# A minibinder for a Pseudomonas DUF2845 protein

The target is a DUF2845 domain-containing protein from Pseudomonas.

Target sequence: MVNGKHIAVLAWMFLAFSASSEASSMRCGTSIVSEGDTMQQVLDKCGAPISKEVWQPKLRVNGVPEKGAAKLEFWTYGPSGGVYRKLRFIDDRLVEVQIEWR

Starting binder: SEREREERERKKREFLEIGQELEQRLKEQIRQFQRAARERGMAGSPEAQRLLEELAERQDRAVLEFYRWARRQLQ

Predicted complex (target, then binder):
């Protein structure tokens, strides 16, 4: 028979784990940039990144992007707090902030 | 060895996950402070901004110390 202390601990762990499901974001000074922000909004809040990597959408012969092709762009910020943060944009919208440990 | 490299990479990923959760909780403190300031009509005031900057600086130090500690565990 599992006593109440063990059940409460397991429930607390589940609640803590579930509560951590939050959209990617990054703090810049006293501002926060989040998923859905445009590149311009990120520039306004955080300034220029230390590096950018751009992947253009693949184009058809007539110059129209192939179905499902998107412009991908990666911005790196840092170091801040001892790590770098890599922002991934799809078609001008922030979709992910990932901590990069160098 | 390959096993040792794989184990160190696994520990690194675990520390990064903990770091991400730490930073998420710290950003929520920033949001909570900003909500409290808005509710009191102090959003954008010099006093509120100064306190927010102090909080952000303390958060930067905490994050730095976490990753410094984590790096030592991988050596």
């Amino acid at each position: 028979m599992v006593n109440g202390k063990h059940i409460a601990v397991l429930a607390w762990m589940f609640l803590a784990f579930s509560a951590s499901s939050e959209a990617s974001s990054m703090r810049c000074g006293t501002s926060i940039v989040s998923e859905g922000d445009t590149m311009q909004q990120v520039l306004d809040k955080c300034g220029a990144p230390i590096s950018k990597e751009v992947w253009q959408p693949k184009l058809r012969v007539n110059g129209v992007p192939e179905k499902g092709a998107a412009k991908l762009e990666f911005w790196t910020y840092g170091p801040s707090g001892g790590v770098y943060r890599k922002l991934r944009f799809i078609d001008d919208r922030l979709v992910e902030v990932q901590i990069e440990w160098r | 060895s390959e096993r040792e490299r794989e184990e160190r990479e696994r520990k690194k990923r675990e520390f990064l996950e903990i770091g991400q959760e730490l930073e998420q909780r710290l950003k929520e403190q920033i949001r909570q402070f900003q909500r409290a300031a808005r509710e009191r009509g102090m959003a954008g005031s010099p006093e509120a901004q100064r306190l927010l900057e102090e909080l952000a600086e303390r958060q930067d130090r905490a994050v730095l110390e976490f990753y410094r500690w984590a790096r030592r565990q991988l050596q």

Every structure and effect described here is a computational prediction, not a measurement.

## The second helix beside target Gly81 and Arg27

Round 1 tests p.Val63Pro, which reduces predicted target engagement relative to the starting binder. Binder Val63 rests against target Gly81, whereas proline makes no lasting contact. Proline also lacks a backbone amide hydrogen and may distort the second helix.

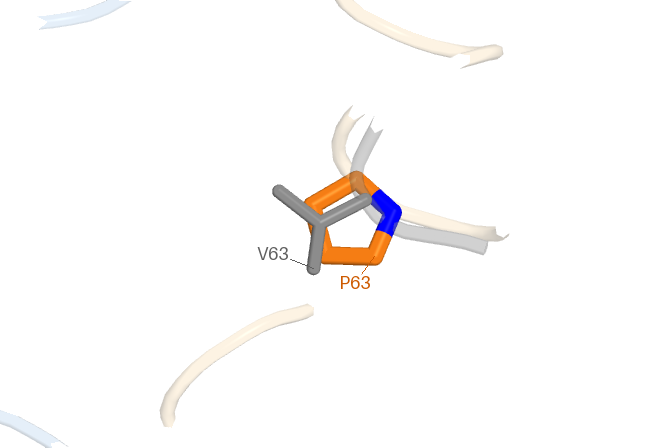
Close-up of p.Val63Pro, old side chain gray and new orange, with no target residue (blue in other close-ups) near enough to be drawn. Here and below, any dashes link polar atoms that lie close in one sampled model; the description keeps to bonds found in a majority of the models.

In round 2, the binder bearing p.Ala56Val is predicted to engage about as tightly as the starting binder. The backbone of binder Ala56 hydrogen-bonds to target Arg27; valine instead lies against target Gly29 and Thr30. Binder Glu23 and Leu26 gain contacts with target Arg27, while binder Gln34 loses its bond to target Thr30. These exchanges may cancel, and the edit is not kept.

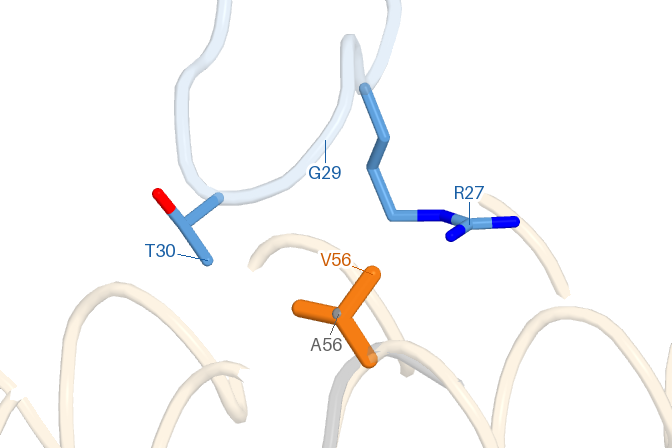
The p.Ala56Val edit with target Arg27, Gly29 and Thr30.

## Around target Glu22 and Thr30

In round 3, the predicted effect of p.Lys12Phe/p.Glu28Tyr/p.Gln34Ser on binding is strongly negative. Beforehand, in the binder's first helix, Lys12 touches target Trp101, Glu28 sits near the like-charged target Glu22, and Gln34 bonds to the backbone of target Thr30. The variant cannot be placed reliably on the target, and no single edit can be blamed.

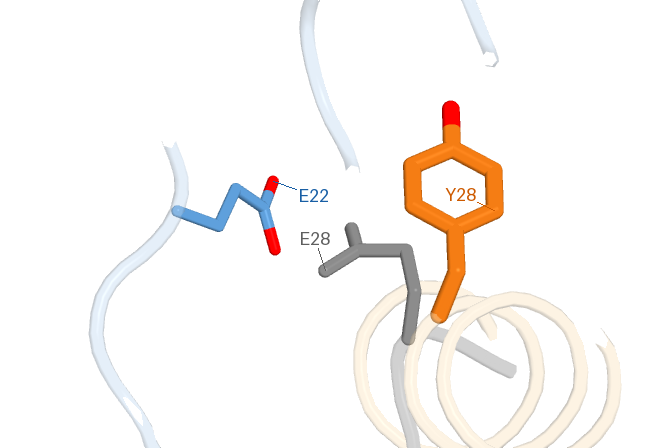
The p.Glu28Tyr edit with target Glu22.

Round 4 tries p.Leu52His, and the computed verdict is a severely impaired binder. Leu52, in the binder's second helix, leans on target Thr30; with histidine, the binding arrangement becomes uncertain. A rigid polar ring may fit poorly against the threonine.

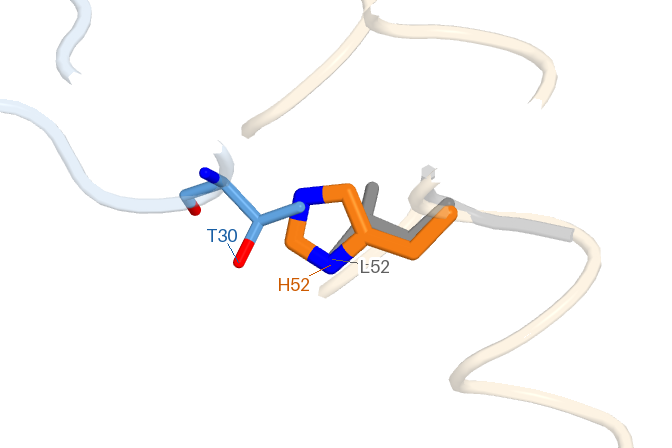
The p.Leu52His edit, overlaid on the earlier pose, with target Thr30.

## The first helix along target Ile32, Ile99 and Trp101

In round 5, p.Leu16Gln/p.Arg25Gln/p.Arg31Asn is expected to weaken binding. Binder residue 16 keeps target Trp101 but loses target Ile99. Binder residue 31 gives up its salt bridge to target Glu22 and now only grazes target Ile32, while binder residue 25 has no persistent contact in either form. Reduced nonpolar packing and lost charge pairing could both contribute.

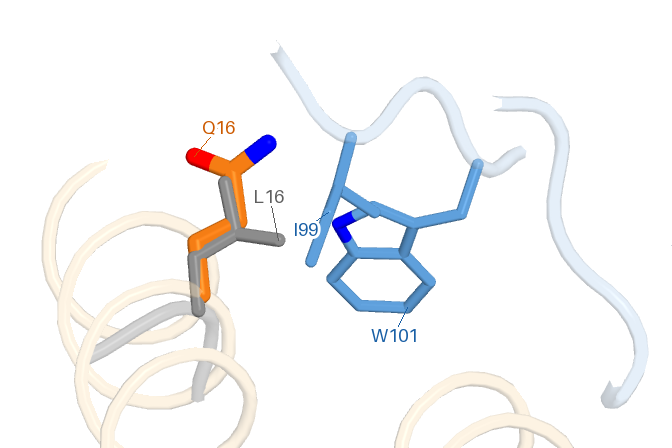
The p.Leu16Gln edit with target Ile99 and Trp101.

Round 6 introduces p.Lys12Arg/p.Arg31His/p.Leu64Phe, and predicted engagement falls. Binder Arg12 still meets target Trp101, and binder Phe64 reaches target Ser80 as well as Gly81. Binder His31 retains target Ile32 but not the salt bridge, and binder Phe15 and Gln34 also lose contacts. The losses may outweigh the added packing.

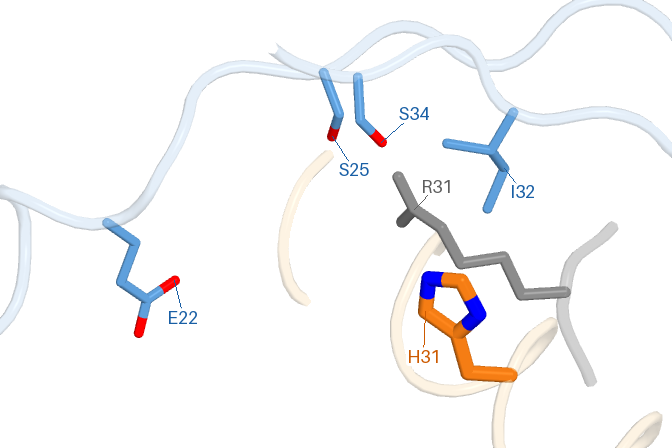
The p.Arg31His edit with target Glu22, Ser25, Ile32 and Ser34.

In round 7, the binder bearing p.Lys12Glu is predicted to engage more tightly than the starting binder. Glutamate preserves the packing against target Trp101 and adds a hydrogen bond to it through its own backbone, although binder Phe15 loses touch with that residue. A backbone bond needs no particular side chain, so the benefit may be indirect. This becomes the best design so far.

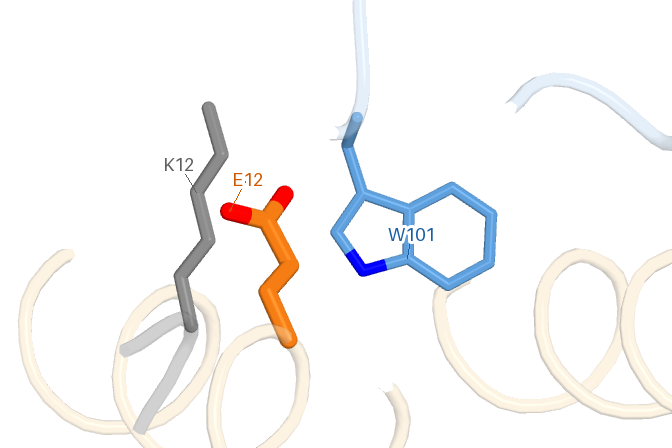
The p.Lys12Glu edit with target Trp101.

## The target surface from Ser25 to Ser34

In round 8, the predicted effect of p.Leu52Ala is strongly negative. Alanine still touches target Thr30, as leucine does, and the only contact lost is between binder Ala70 and target Trp101. The contacts do not explain so large a drop.

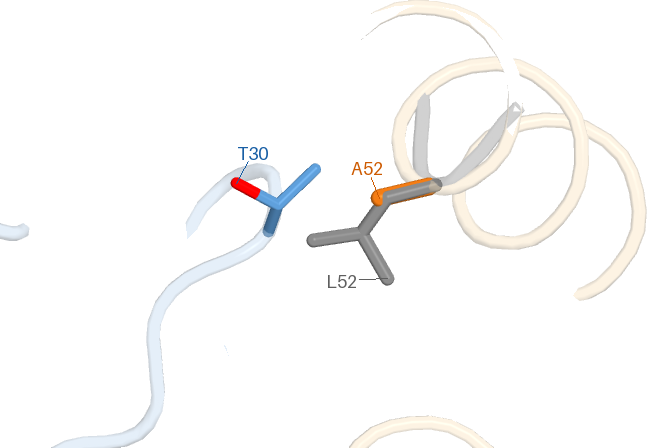
The p.Leu52Ala edit with target Thr30.

Round 9 tests p.Ile30Val, and the computed verdict is a much poorer binder. Binder Ile30 nestles against target Arg27 and Ile32, but the valine variant has no dependable placement. Valine is just one carbon smaller, suggesting that nonpolar reach matters here.

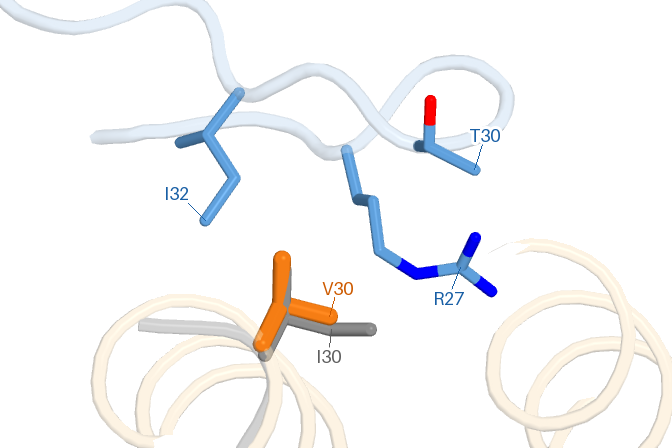
The p.Ile30Val edit, overlaid on the earlier pose, with target Arg27, Thr30 and Ile32.

In round 10, p.Glu21Arg/p.Arg25Lys/p.Ala56Val is expected to weaken binding greatly. Binder residue 21 loses its contact with target Phe14, binder residue 25 remains unengaged, and binder Val56 again exchanges the bond to target Arg27 for loop packing. Binder Glu12 also loses its backbone bond. Valine alone is neutral in the starting binder, so the other edits or the changed context may be responsible.

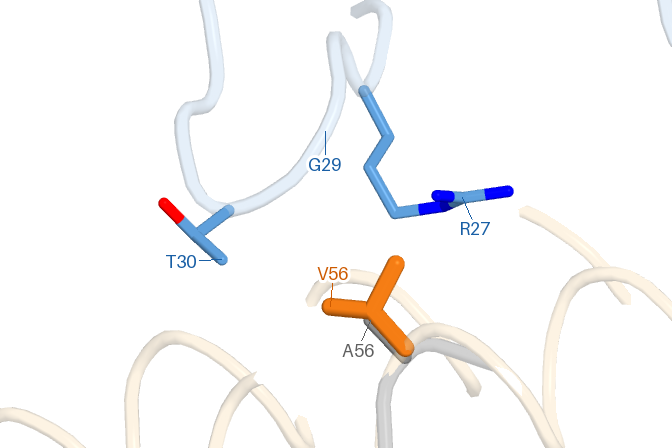
The p.Ala56Val edit with target Arg27, Gly29 and Thr30.

Round 11 introduces p.Glu21Met/p.Ile30Gln/p.Ala70Gly, and predicted engagement falls sharply. Binder Gln30 bonds to the backbone of target Gly29 instead of covering target Arg27 and Ile32. Binder Met21 lacks the contact with target Phe14, and binder Gly70 scarcely reaches target Trp101. Lost packing and glycine's tendency to loosen helices are both plausible causes.

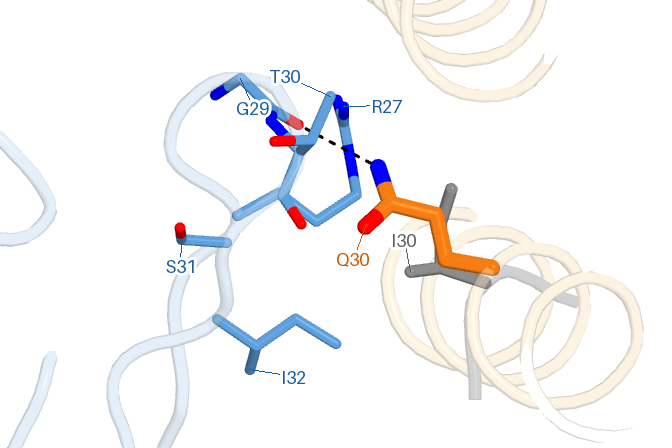
The p.Ile30Gln edit with target Arg27, Gly29, Thr30, Ser31 and Ile32.

In round 12, the binder bearing p.Lys27Ile is predicted to engage more tightly than the best design so far. Lysine's hydrogen bonds to target Ser25 disappear, but isoleucine covers target Ser25, Met26, Arg27 and Ile32, while binder Gln24 and Arg31 take over bonding to the serine. This strand surface seems to suit a nonpolar side chain with polar neighbors. The edit is carried forward with p.Lys12Glu.

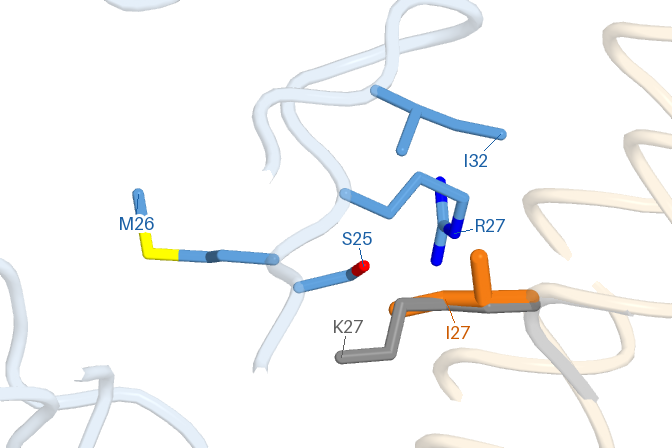
The p.Lys27Ile edit with target Ser25, Met26, Arg27 and Ile32.

Round 13 repeats p.Leu52Ala, and its predicted effect is about neutral. Alanine retains the contact with target Thr30, and binder Ala56 gains packing against target Arg27. Only binder Ile27 distinguishes this variant from that of round 8, so it may lessen the dependence on leucine. The edit is not kept.

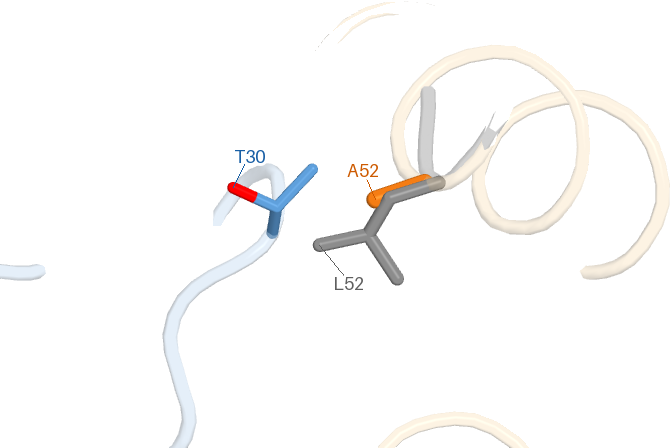
The p.Leu52Ala edit with target Thr30.

Round 14 tries p.Glu23Leu/p.Arg31Glu/p.Glu53Val, and the computed verdict is a greatly impaired binder. Binder residue 23 loses its salt bridge to target Arg85, binder residue 31 loses hydrogen bonds to target Ser25 and Ser34, and binder residue 53 draws back from target Thr30. Glutamate cannot replace arginine as a hydrogen-bond donor, though its share of the damage is not isolated.

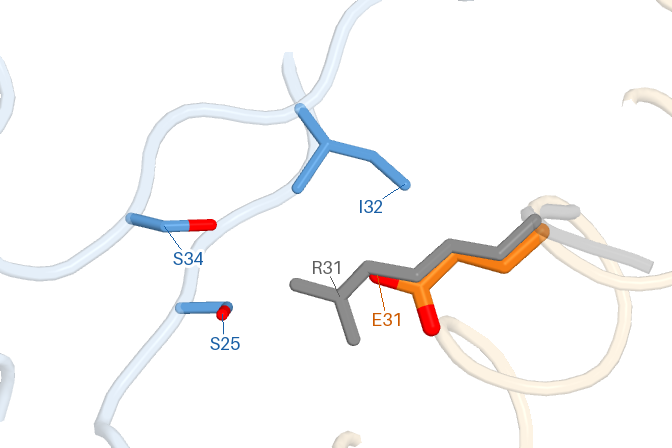
The p.Arg31Glu edit with target Ser25, Ile32 and Ser34.

In round 15, p.Glu53Lys is expected to leave binding about as it is. Glutamate rests on target Thr30, whereas lysine only brushes it, and binder Gln49 loses its hydrogen bond to the same threonine. These contacts appear dispensable here, and the best design so far stands.

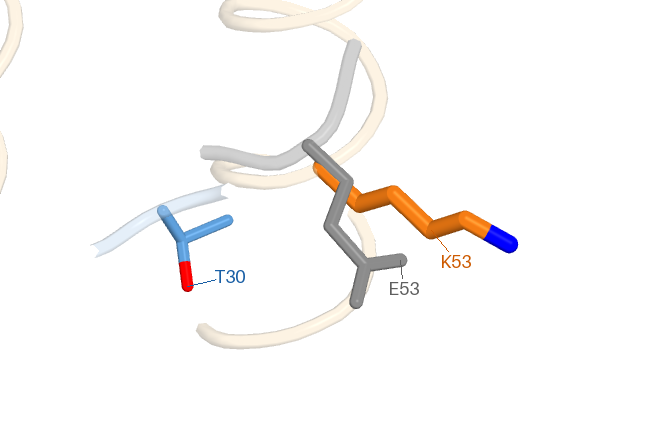
The p.Glu53Lys edit with target Thr30.

## The target's last strand and C-terminus

Round 16 introduces p.Leu16Glu/p.Glu23Ala/p.Arg58Gln, and predicted engagement improves. Where binder Leu16 sits against target Ile99 and Trp101, glutamate only skims them and target Gln98. Binder Ala23 cannot pair with target Arg85, and binder residue 58 has no stable contact before or after. However, the binder shifts: its Phe15, Ala56 and Val63 gain packing against target Trp101, Arg27 and Gly81, respectively, while its Gln20, Gln24 and Arg31 shed contacts. The new seating may explain the gain, and all three edits are carried forward together.

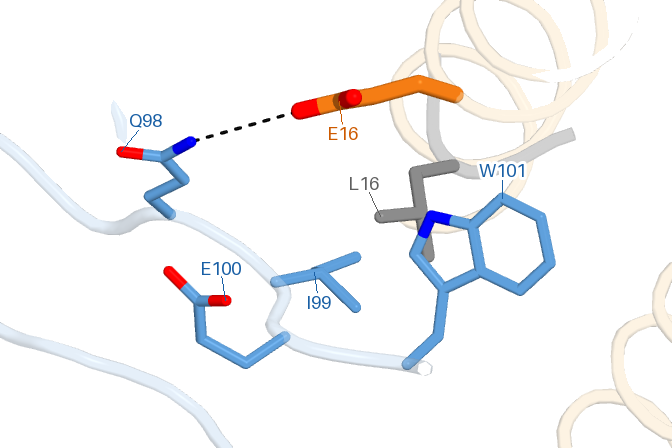
The p.Leu16Glu edit with target Gln98, Ile99, Glu100 and Trp101.

In round 17, the binder bearing p.Glu12Lys is predicted to engage less tightly than the best design so far. Binder Glu12 by now lies against target Arg102; lysine instead touches target Trp101 and bonds to its backbone. Contacts with target Arg27 and Gly81 are lost elsewhere. As in round 7, glutamate is preferred, perhaps because it complements the nearby arginine's positive charge.

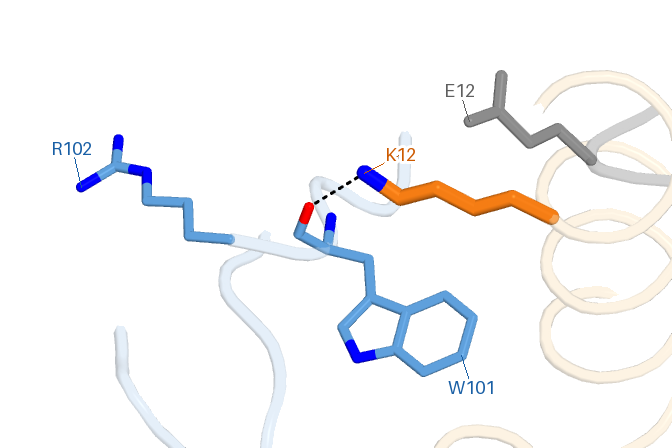
The p.Glu12Lys edit with target Trp101 and Arg102.

In round 18, the predicted effect of p.Arg8Tyr is negative. Neither side chain holds a contact with the target, and binder Glu16 and Arg31 gain packing against target Trp101 and Ile32, respectively. The contacts leave the decline unexplained, and the edit is dropped.

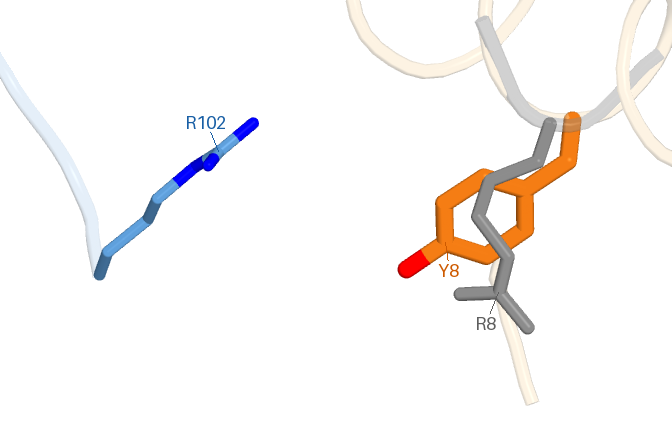
The p.Arg8Tyr edit with target Arg102.

## The whole interface

The best design overall carries p.Lys12Glu/p.Leu16Glu/p.Glu23Ala/p.Lys27Ile/p.Arg58Gln. It is predicted to bind far better than the starting binder, with a confidently modelled interface.

Final binder: SEREREERERKEREFEEIGQELAQRLIEQIRQFQRAARERGMAGSPEAQRLLEELAEQQDRAVLEFYRWARRQLQ

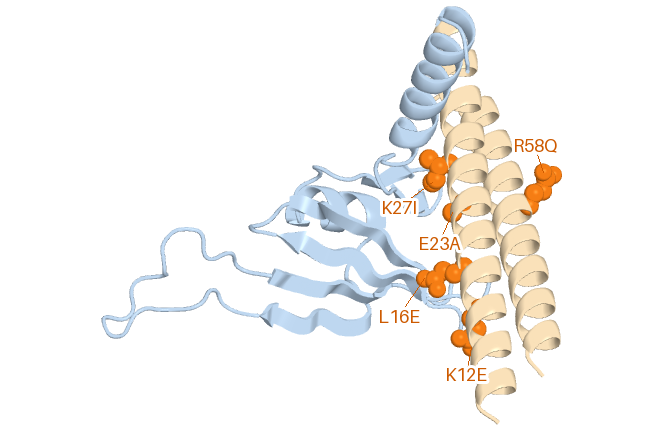
The final complex, target pale blue and binder pale orange, with side chains that differ from the start as orange spheres.

The predictions favor branched nonpolar side chains, binder Ile27 and Ile30, over target Arg27 and Ile32. Polar partners surround them: binder Arg31 bonds to target Ser25 and Ser34, and binder Gln34 and Gln49 to target Thr30, which binder Leu52 also touches. Target Arg27 pairs with binder Asp60 and hydrogen-bonds to binder Gln59 and the binder backbone at Ala56.

At the other end, binder Phe15, Tyr67, Ala70, Arg71 and Leu74 surround target Trp101, and binder Val63 and Leu64 cover target Gly81, although most of these are not tested singly. The predictions prefer glutamate to lysine at binder position 12, and favor binder Glu16, Ala23 and Gln58 as a set, without a salt bridge to target Arg85.

On the binder, they disfavor proline at 63, a shorter side chain at 30, histidine at 52 and tyrosine at 8. Every variant replacing Arg31 also fares worse, though always alongside other edits. Alanine at 52 is tolerated only once Ile27 is present, so an edit is best judged in the design that will carry it.